Client: The target is a bacterial PIN domain-containing protein.

Target sequence: MAERVYVETSVIGAYFDERADIVSSAQRYWSRLWWDEIRSRYEVAISRVVVDELSHPDFPHSQEALDLVRALPEVPIEDAVRQIVQTYIQNRVMPANPVGDALHLALASHHKCDYLLTWNCKHIANPNKFRRIRMYNLLMGLYVPFLVTPNQLIGG

Starting minibinder: MSKLDEFYEYLRSGGSPRFSYFMRNNSSSYYGSSMSIEEFMEYLNEYYDEYPEEYDDVLEDAFENFLEQ

Modelled complex:
Amino acid sequence: MAERVYVETSVIGAYFDERADIVSSAQRYWSRLWWDEIRSRYEVAISRVVVDELSHPDFPHSQEALDLVRALPEVPIEDAVRQIVQTYIQNRVMPANPVGDALHLALASHHKCDYLLTWNCKHIANPNKFRRIRMYNLLMGLYVPFLVTPNQLIGG
Amino acid sequence: MSKLDEFYEYLRSGGSPRFSYFMRNNSSSYYGSSMSIEEFMEYLNEYYDEYPEEYDDVLEDAFENFLEQ
């Protein structure tokens, strides 16, 4: 049975990011490698939060990004997800601003995704924060996804 | 009662001596089991915003012991 990967907005953004600095170029390379060559090994999902973020007027290459994810299933934002987000914010697991980061974590956790794939190393794919995320997920009876960047999920 | 509520009650009631000792030594307003559970949760979250690394270690130790009971 294929493992499930929740793909967060920043991965799609990096796929189309044409900035020339070293960090942007590396994230683009790994995002394209994962998307084009690795993704088929997994069951990939997004959410309405991802679609909304990609649709923002200021999002670079918005239409191309939306086209890339058009066929992917969306996991729903159920009432339980909103309650999880509230708990994350109240207990300093995730910041209230932007609330989208907490929504991504809550969605991947609630829908039992094996991985949350992201470039958000400040708030999500951050080993210094993982201990707290794991603790609160377990206290809420939630699944604990692996929180990884594309270059960490190349396959084995 | 949720597992999260049970954990906070465990902390508040002195279930983790290490956690209780840490809080008494690092907070002048800590009342332990005299606080309501709601007051206790608010207190911990405000204290966490000041970010001592030892706090995270002590909290995780309490969590692991809580899971073992």

Consultant: Every structure and effect described here comes from a computed prediction, not from a measurement.

Client: What does the swap K3F, in the binder's first helix, do?

Consultant: Computed binding goes down sharply. The binder's Lys3 rests against the target's Leu139, and with phenylalanine there the binder has no reliable predicted placement. A ring might seem a natural partner for leucine, but this spot may need a flexible or charged side chain. The starting design remains the running best.

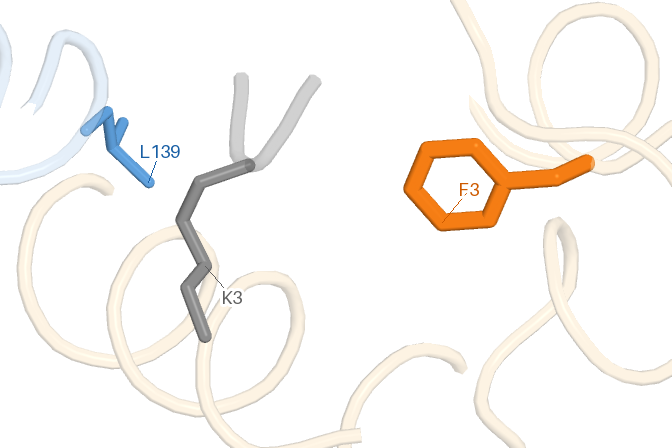
K3F is overlaid on the earlier pose beside target Leu139, with the old side chain gray, the new one orange and target residues blue. Here and below, any dashes link polar atoms that lie close in one sampled model; some don't hold up in repeat predictions, and the text doesn't count them.

Client: What about Y47L, in helix 3?

Consultant: Computed binding goes up. Neither the tyrosine nor the leucine makes lasting contact with the target, so contacts don't explain the gain. Leucine generally favors helices and may steady the binder's own fold. Y47L is carried forward in the new running best.

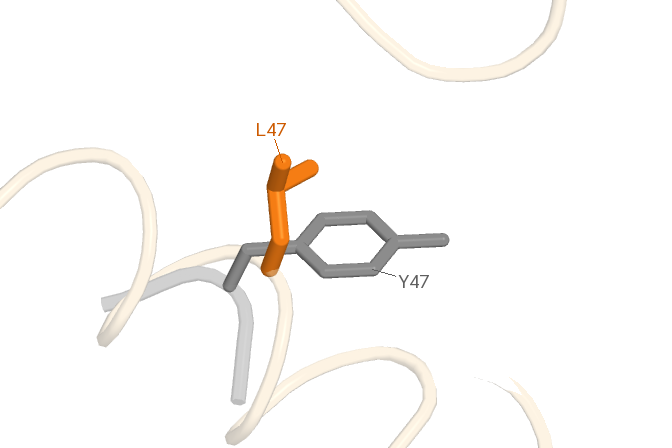
Y47L is shown with no target residue near enough to draw.

Client: And if we add Y55F, in helix 4?

Consultant: That sends computed binding far down. The binder's Tyr55 only grazes the target's Arg132, yet removing its hydroxyl leaves the complex without a dependable arrangement. Such a marginal contact hardly accounts for the loss, and this candidate is set aside.

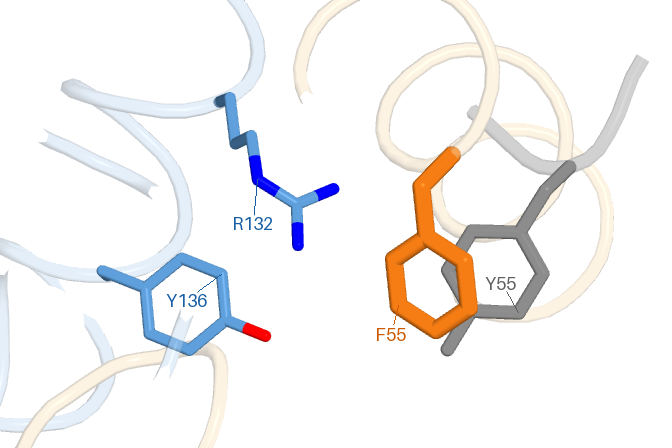
Y55F is superimposed on the earlier pose near target Arg132 and Tyr136.

Client: Suppose Y55F comes together with I37S, in helix 3.

Consultant: Now computed binding goes up. Binder position 37 has no persistent target contact as isoleucine or serine, and Phe55 has none either. Since Y55F alone does badly, its effect evidently depends on position 37, perhaps through how the binder's helices settle together. Whether I37S would help alone is unknown. Both swaps join Y47L in the running best.

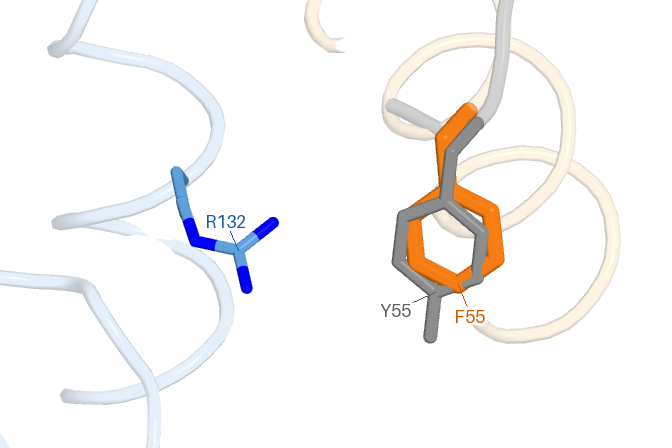
The Y55F swap appears with target Arg132.

Client: How does a candidate with Y48D in helix 3 and L59F in helix 4 fare?

Consultant: Its computed binding drops steeply, and no trustworthy pose emerges. In the running best, the binder's Tyr48 lies against target Arg92 and Arg132, while its Leu59 meets target Met135. Aspartate complements arginine's charge but gives up the broad ring surface, and phenylalanine may crowd the methionine. Either could be responsible, and neither is kept.

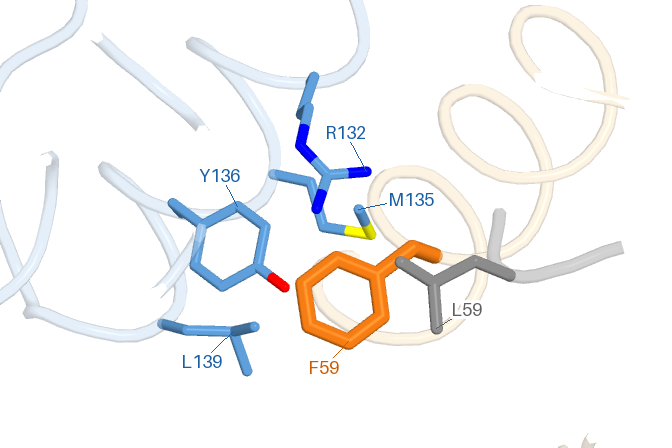
L59F is laid over the earlier pose among target Arg132, Met135, Tyr136 and Leu139.

Client: What happens with S37R and E39D, both in helix 3?

Consultant: Computed binding goes down a long way, and the binder's placement becomes uncertain. Neither its Ser37 nor its Glu39 steadily touches the target, so the contacts offer no explanation. A bulky arginine, or aspartate's weaker preference for helices, might disturb the fold. The running best stands.

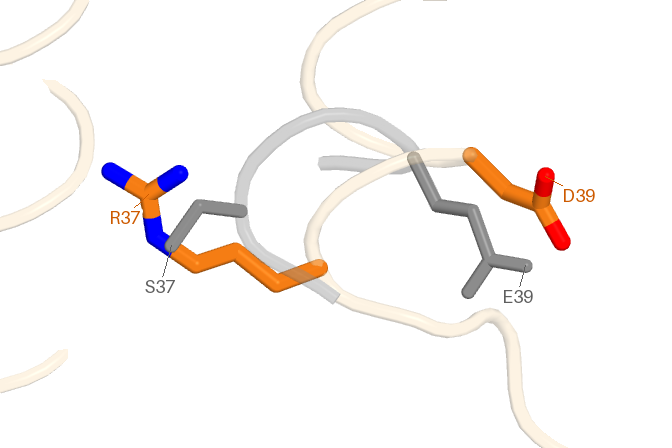
S37R and E39D are overlaid on the earlier pose, with no target residue within drawing range.

Client: Take F7L in helix 1 with F63M in helix 4.

Consultant: The pair brings computed binding down heavily and is dropped. The binder's Phe7 presses on target Leu139, and its Phe63 spans target Met135, Leu138 and Leu139. The replacements are still hydrophobic, but the prediction finds no convincing fit. This patch may need aromatic shape as well as greasiness, though the two swaps can't be judged separately.

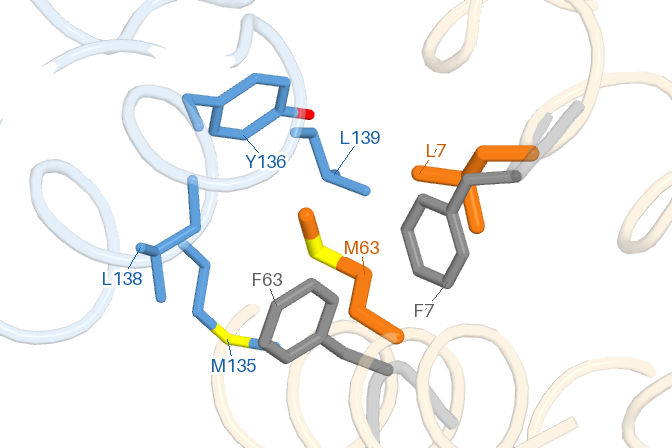
F63M and F7L are shown with target Met135, Tyr136, Leu138 and Leu139.

Client: How about K3R in helix 1 plus D56G in helix 4?

Consultant: Computed binding falls sharply. The binder's Arg3 touches target Leu139 as lysine does, but Gly56 loses the aspartate's packing and salt bridge with target Arg132. Elsewhere, binder Asn45 gains contact with target Asn91 and a hydrogen bond to Arg132, while binder Tyr8 and Tyr48 stop packing against target Asn91 and Arg92, respectively. The lost charge pair and a helix loosened by glycine are plausible causes, though neither swap is isolated. Both are discarded.

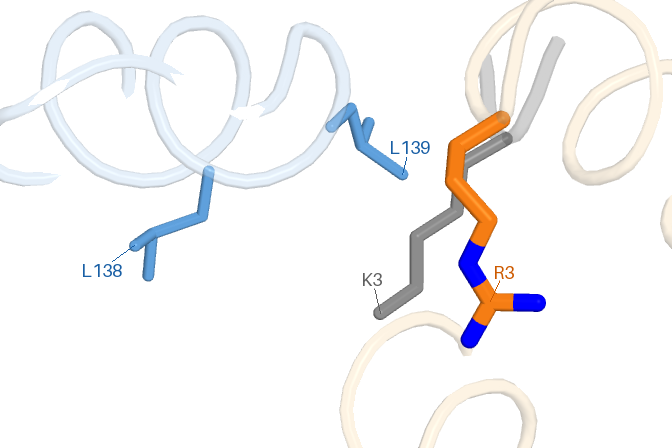
K3R is drawn beside target Leu138 and Leu139.

Client: What do N45Q and D49E do in helix 3?

Consultant: Computed binding goes down, so the running best holds. Each side chain grows by one carbon and keeps its contacts: binder Gln45 hydrogen bonds to the backbone of target Gln90 and touches Arg92, and binder Glu49 retains the packing and salt bridge with that arginine. However, binder Tyr8 no longer rests on target Asn91, and binder Asp57 loses its salt bridge to target Arg131. The added length may nudge the rest of the interface.

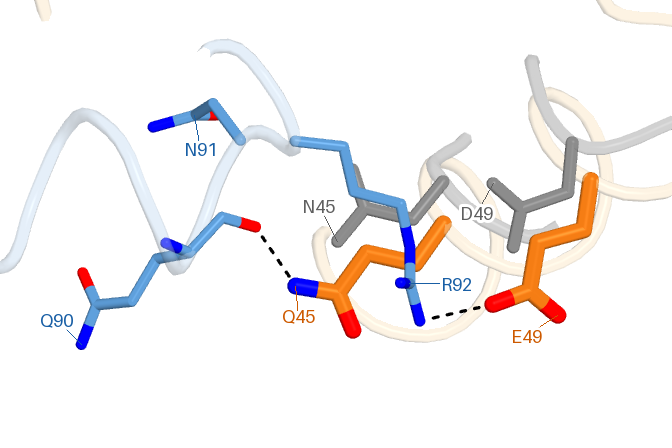
N45Q and D49E appear with target Gln90, Asn91 and Arg92.

Client: And L4F by itself, in helix 1?

Consultant: There is a large fall in computed binding. Like leucine, the binder's Phe4 sits against target Tyr136 and Leu139 and makes a backbone-to-backbone hydrogen bond with the latter. What disappears is binder Tyr8's packing against target Asn91. The larger ring may crowd its neighbor one helical turn away, although that visible change is small for such a loss. Leu4 stays.

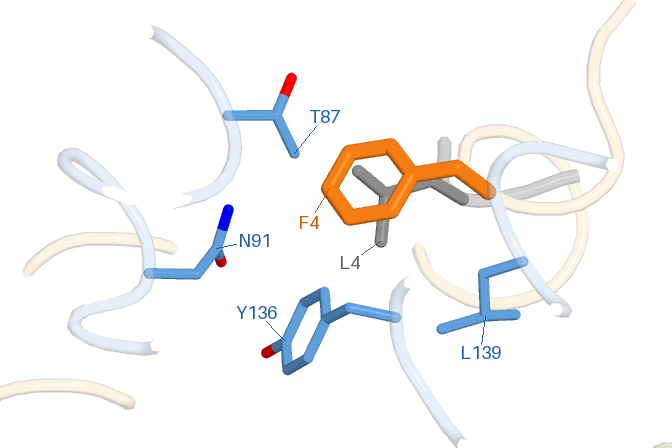
L4F is shown among target Thr87, Asn91, Tyr136 and Leu139.

Client: Where does D49F in helix 3 with F63I in helix 4 lead?

Consultant: Computed binding goes far down. The binder's Phe49 still touches target Arg92 but cannot form the salt bridge, and its Ile63 reaches target Met135 and Leu139 but misses Leu138. Binder Leu4 trades target Tyr136 for Thr87, and binder Lys3 and Tyr8 lose packing. Binder Glu60 gains a salt bridge to target Arg134 and contact with Met135, apparently without compensating. Lost charge, reduced hydrophobic coverage or both could matter, and the candidate is left behind.

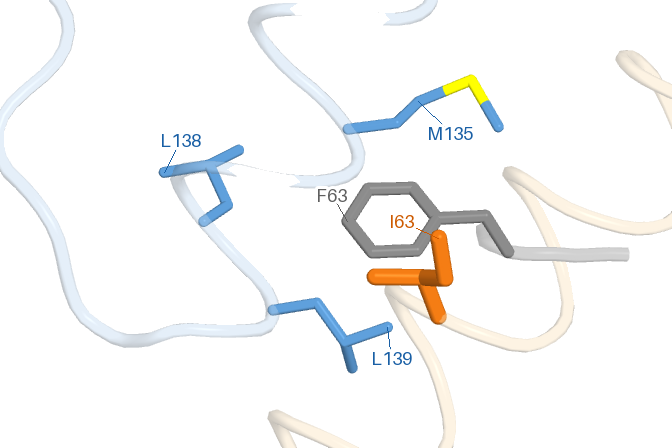
F63I is drawn with target Met135, Leu138 and Leu139.

Client: What if those positions take D49I and F63N instead?

Consultant: Again computed binding drops greatly, this time with no reliable pose. Isoleucine cannot replace the aspartate's charge pairing with target Arg92, and the small, polar asparagine seems poorly suited to the hydrophobic patch around target Met135. Their shares of the loss are unknown. The binder keeps Asp49 and Phe63.

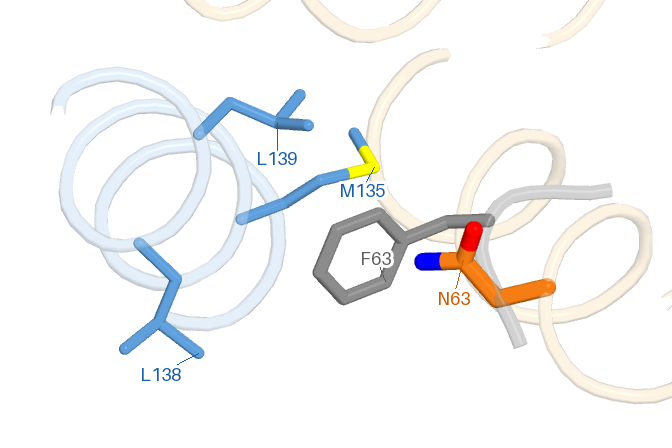
F63N is superimposed on the earlier pose beside target Met135, Leu138 and Leu139.

Client: How does N45M do alone, in helix 3?

Consultant: It takes computed binding down. The binder's Met45 lies against target Asn91 and Arg92, but its side chain cannot donate asparagine's hydrogen bond to the backbone of target Gln90. Binder Asp49 also loses its packing against Arg92. That hydrogen bond probably helps, although the earlier glutamine candidate keeps it and still loses ground. Asn45 is retained.

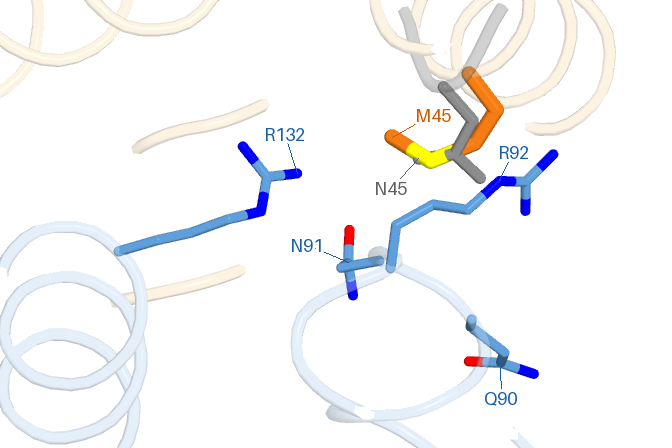
N45M appears with target Gln90, Asn91, Arg92 and Arg132.

Client: What is the effect of Y8F, in helix 1?

Consultant: Computed binding goes down steeply. The binder's Tyr8 hydrogen bonds to target Asn91 and Tyr136 and also rests against that asparagine. Phenylalanine only brushes these residues, and the binder shifts on the target. Because the swap removes just the hydroxyl, its hydrogen bonds likely help hold the binder in position. The tyrosine stays.

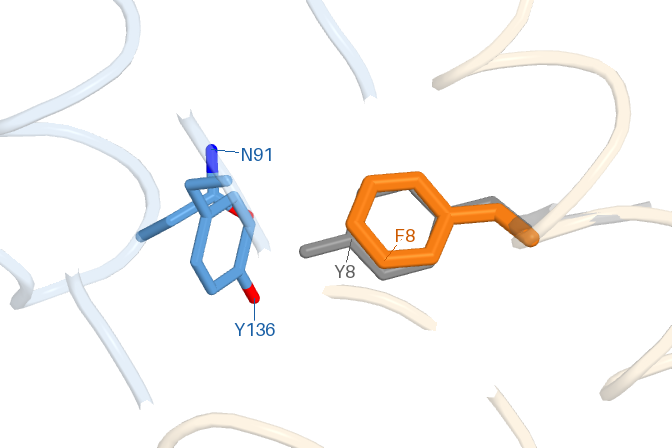
Y8F is shown beside target Asn91 and Tyr136.

Client: Consider L4K in helix 1 with D49G in helix 3.

Consultant: Down goes computed binding, by a wide margin, and the binder can't be placed with confidence. Lysine brings a charge to where binder Leu4 nestles against target Tyr136 and Leu139. Glycine removes the side chain that pairs with target Arg92 and may loosen its helix. Either might be enough, and neither is carried forward.

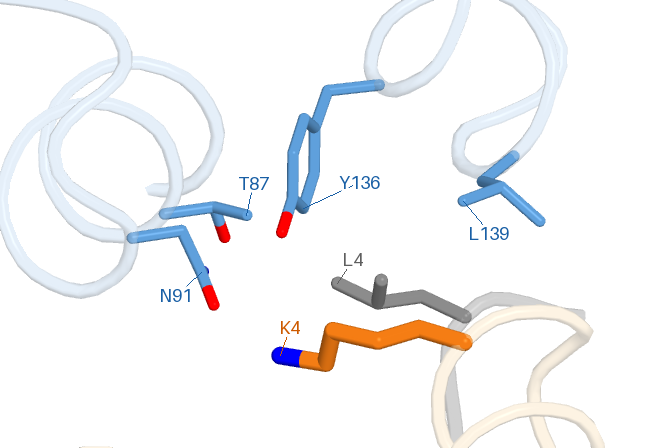
L4K is overlaid on the earlier pose among target Thr87, Asn91, Tyr136 and Leu139.

Client: What about D57Y, in helix 4?

Consultant: This candidate's computed binding is far lower. The binder's Asp57 forms a salt bridge with target Arg131, whereas tyrosine finds no lasting partner on the target. Binder Met41 picks up contact with target Asn91, but the negative charge near the arginine appears to be worth much more. Asp57 remains.

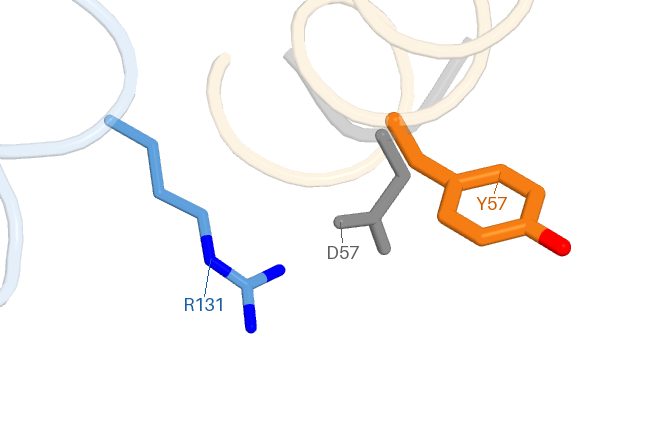
D57Y is drawn with target Arg131.

Client: And L67K, near the end of helix 4?

Consultant: Computed binding goes down sharply. The binder's Leu67 has no steady contact with the target, but lysine puts a positive charge near target Arg134, and the pose moves. Repulsion is a reasonable inference, although losing leucine could also affect the binder's own packing. The swap is not kept.

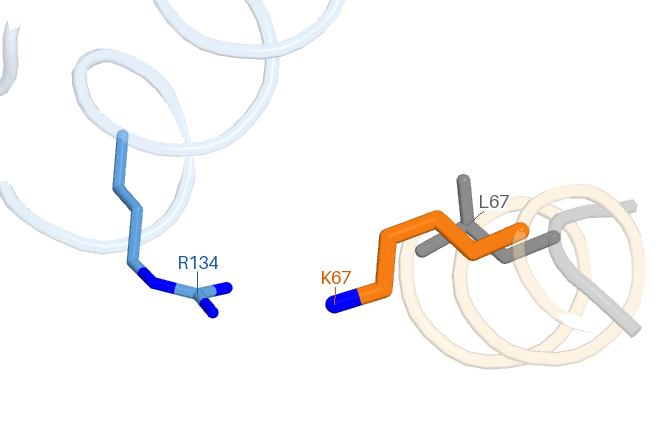
L67K is shown near target Arg134.

Client: Which design comes out best overall?

Consultant: The one carrying I37S, Y47L and Y55F. Its computed binding is far above that of the start, and its interface is predicted with confidence, even though none of the changed residues steadily touches the target.

Final sequence: MSKLDEFYEYLRSGGSPRFSYFMRNNSSSYYGSSMSSEEFMEYLNELYDEYPEEFDDVLEDAFENFLEQ

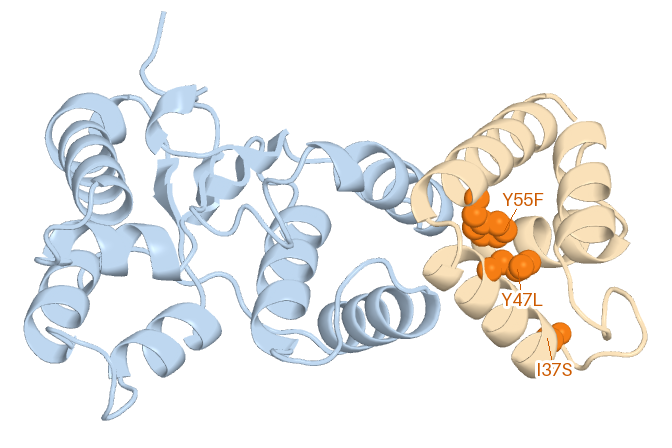
The whole final complex has the target in pale blue, the binder in pale orange and side chains that differ from the start as orange spheres.

Client: So what does this target want from a binder?

Consultant: The predictions favor close hydrophobic cover for the target's Met135, Tyr136, Leu138 and Leu139. The binder supplies it with leucines at 4 and 59 and phenylalanines at 7, 63 and 66, with Lys3 alongside. They also favor hydrogen bonding from binder Tyr8 to target Asn91 and Tyr136, and from binder Asn45 to the backbone of target Gln90, a residue that binder Met41 also touches.

Around the target's arginines, the preferred design is acidic. Binder Asp49 pairs with target Arg92, binder Asp56 with target Arg132, and binder Asp57 and Glu60 with target Arg131, while the ring of binder Tyr48 lies against Arg92 and Arg132.

Single swaps give the clearest predicted warnings: avoid phenylalanine at binder positions 3 and 4, losing the hydroxyl at 8, methionine at 45, trading the acid at 57 for tyrosine, and a positive charge at 67. The evidence for positions 7, 48, 49, 56, 59 and 63 comes from paired swaps and is less specific. Outside the direct contacts, the predictions favor Leu47, and they favor Phe55 when Ser37 accompanies it.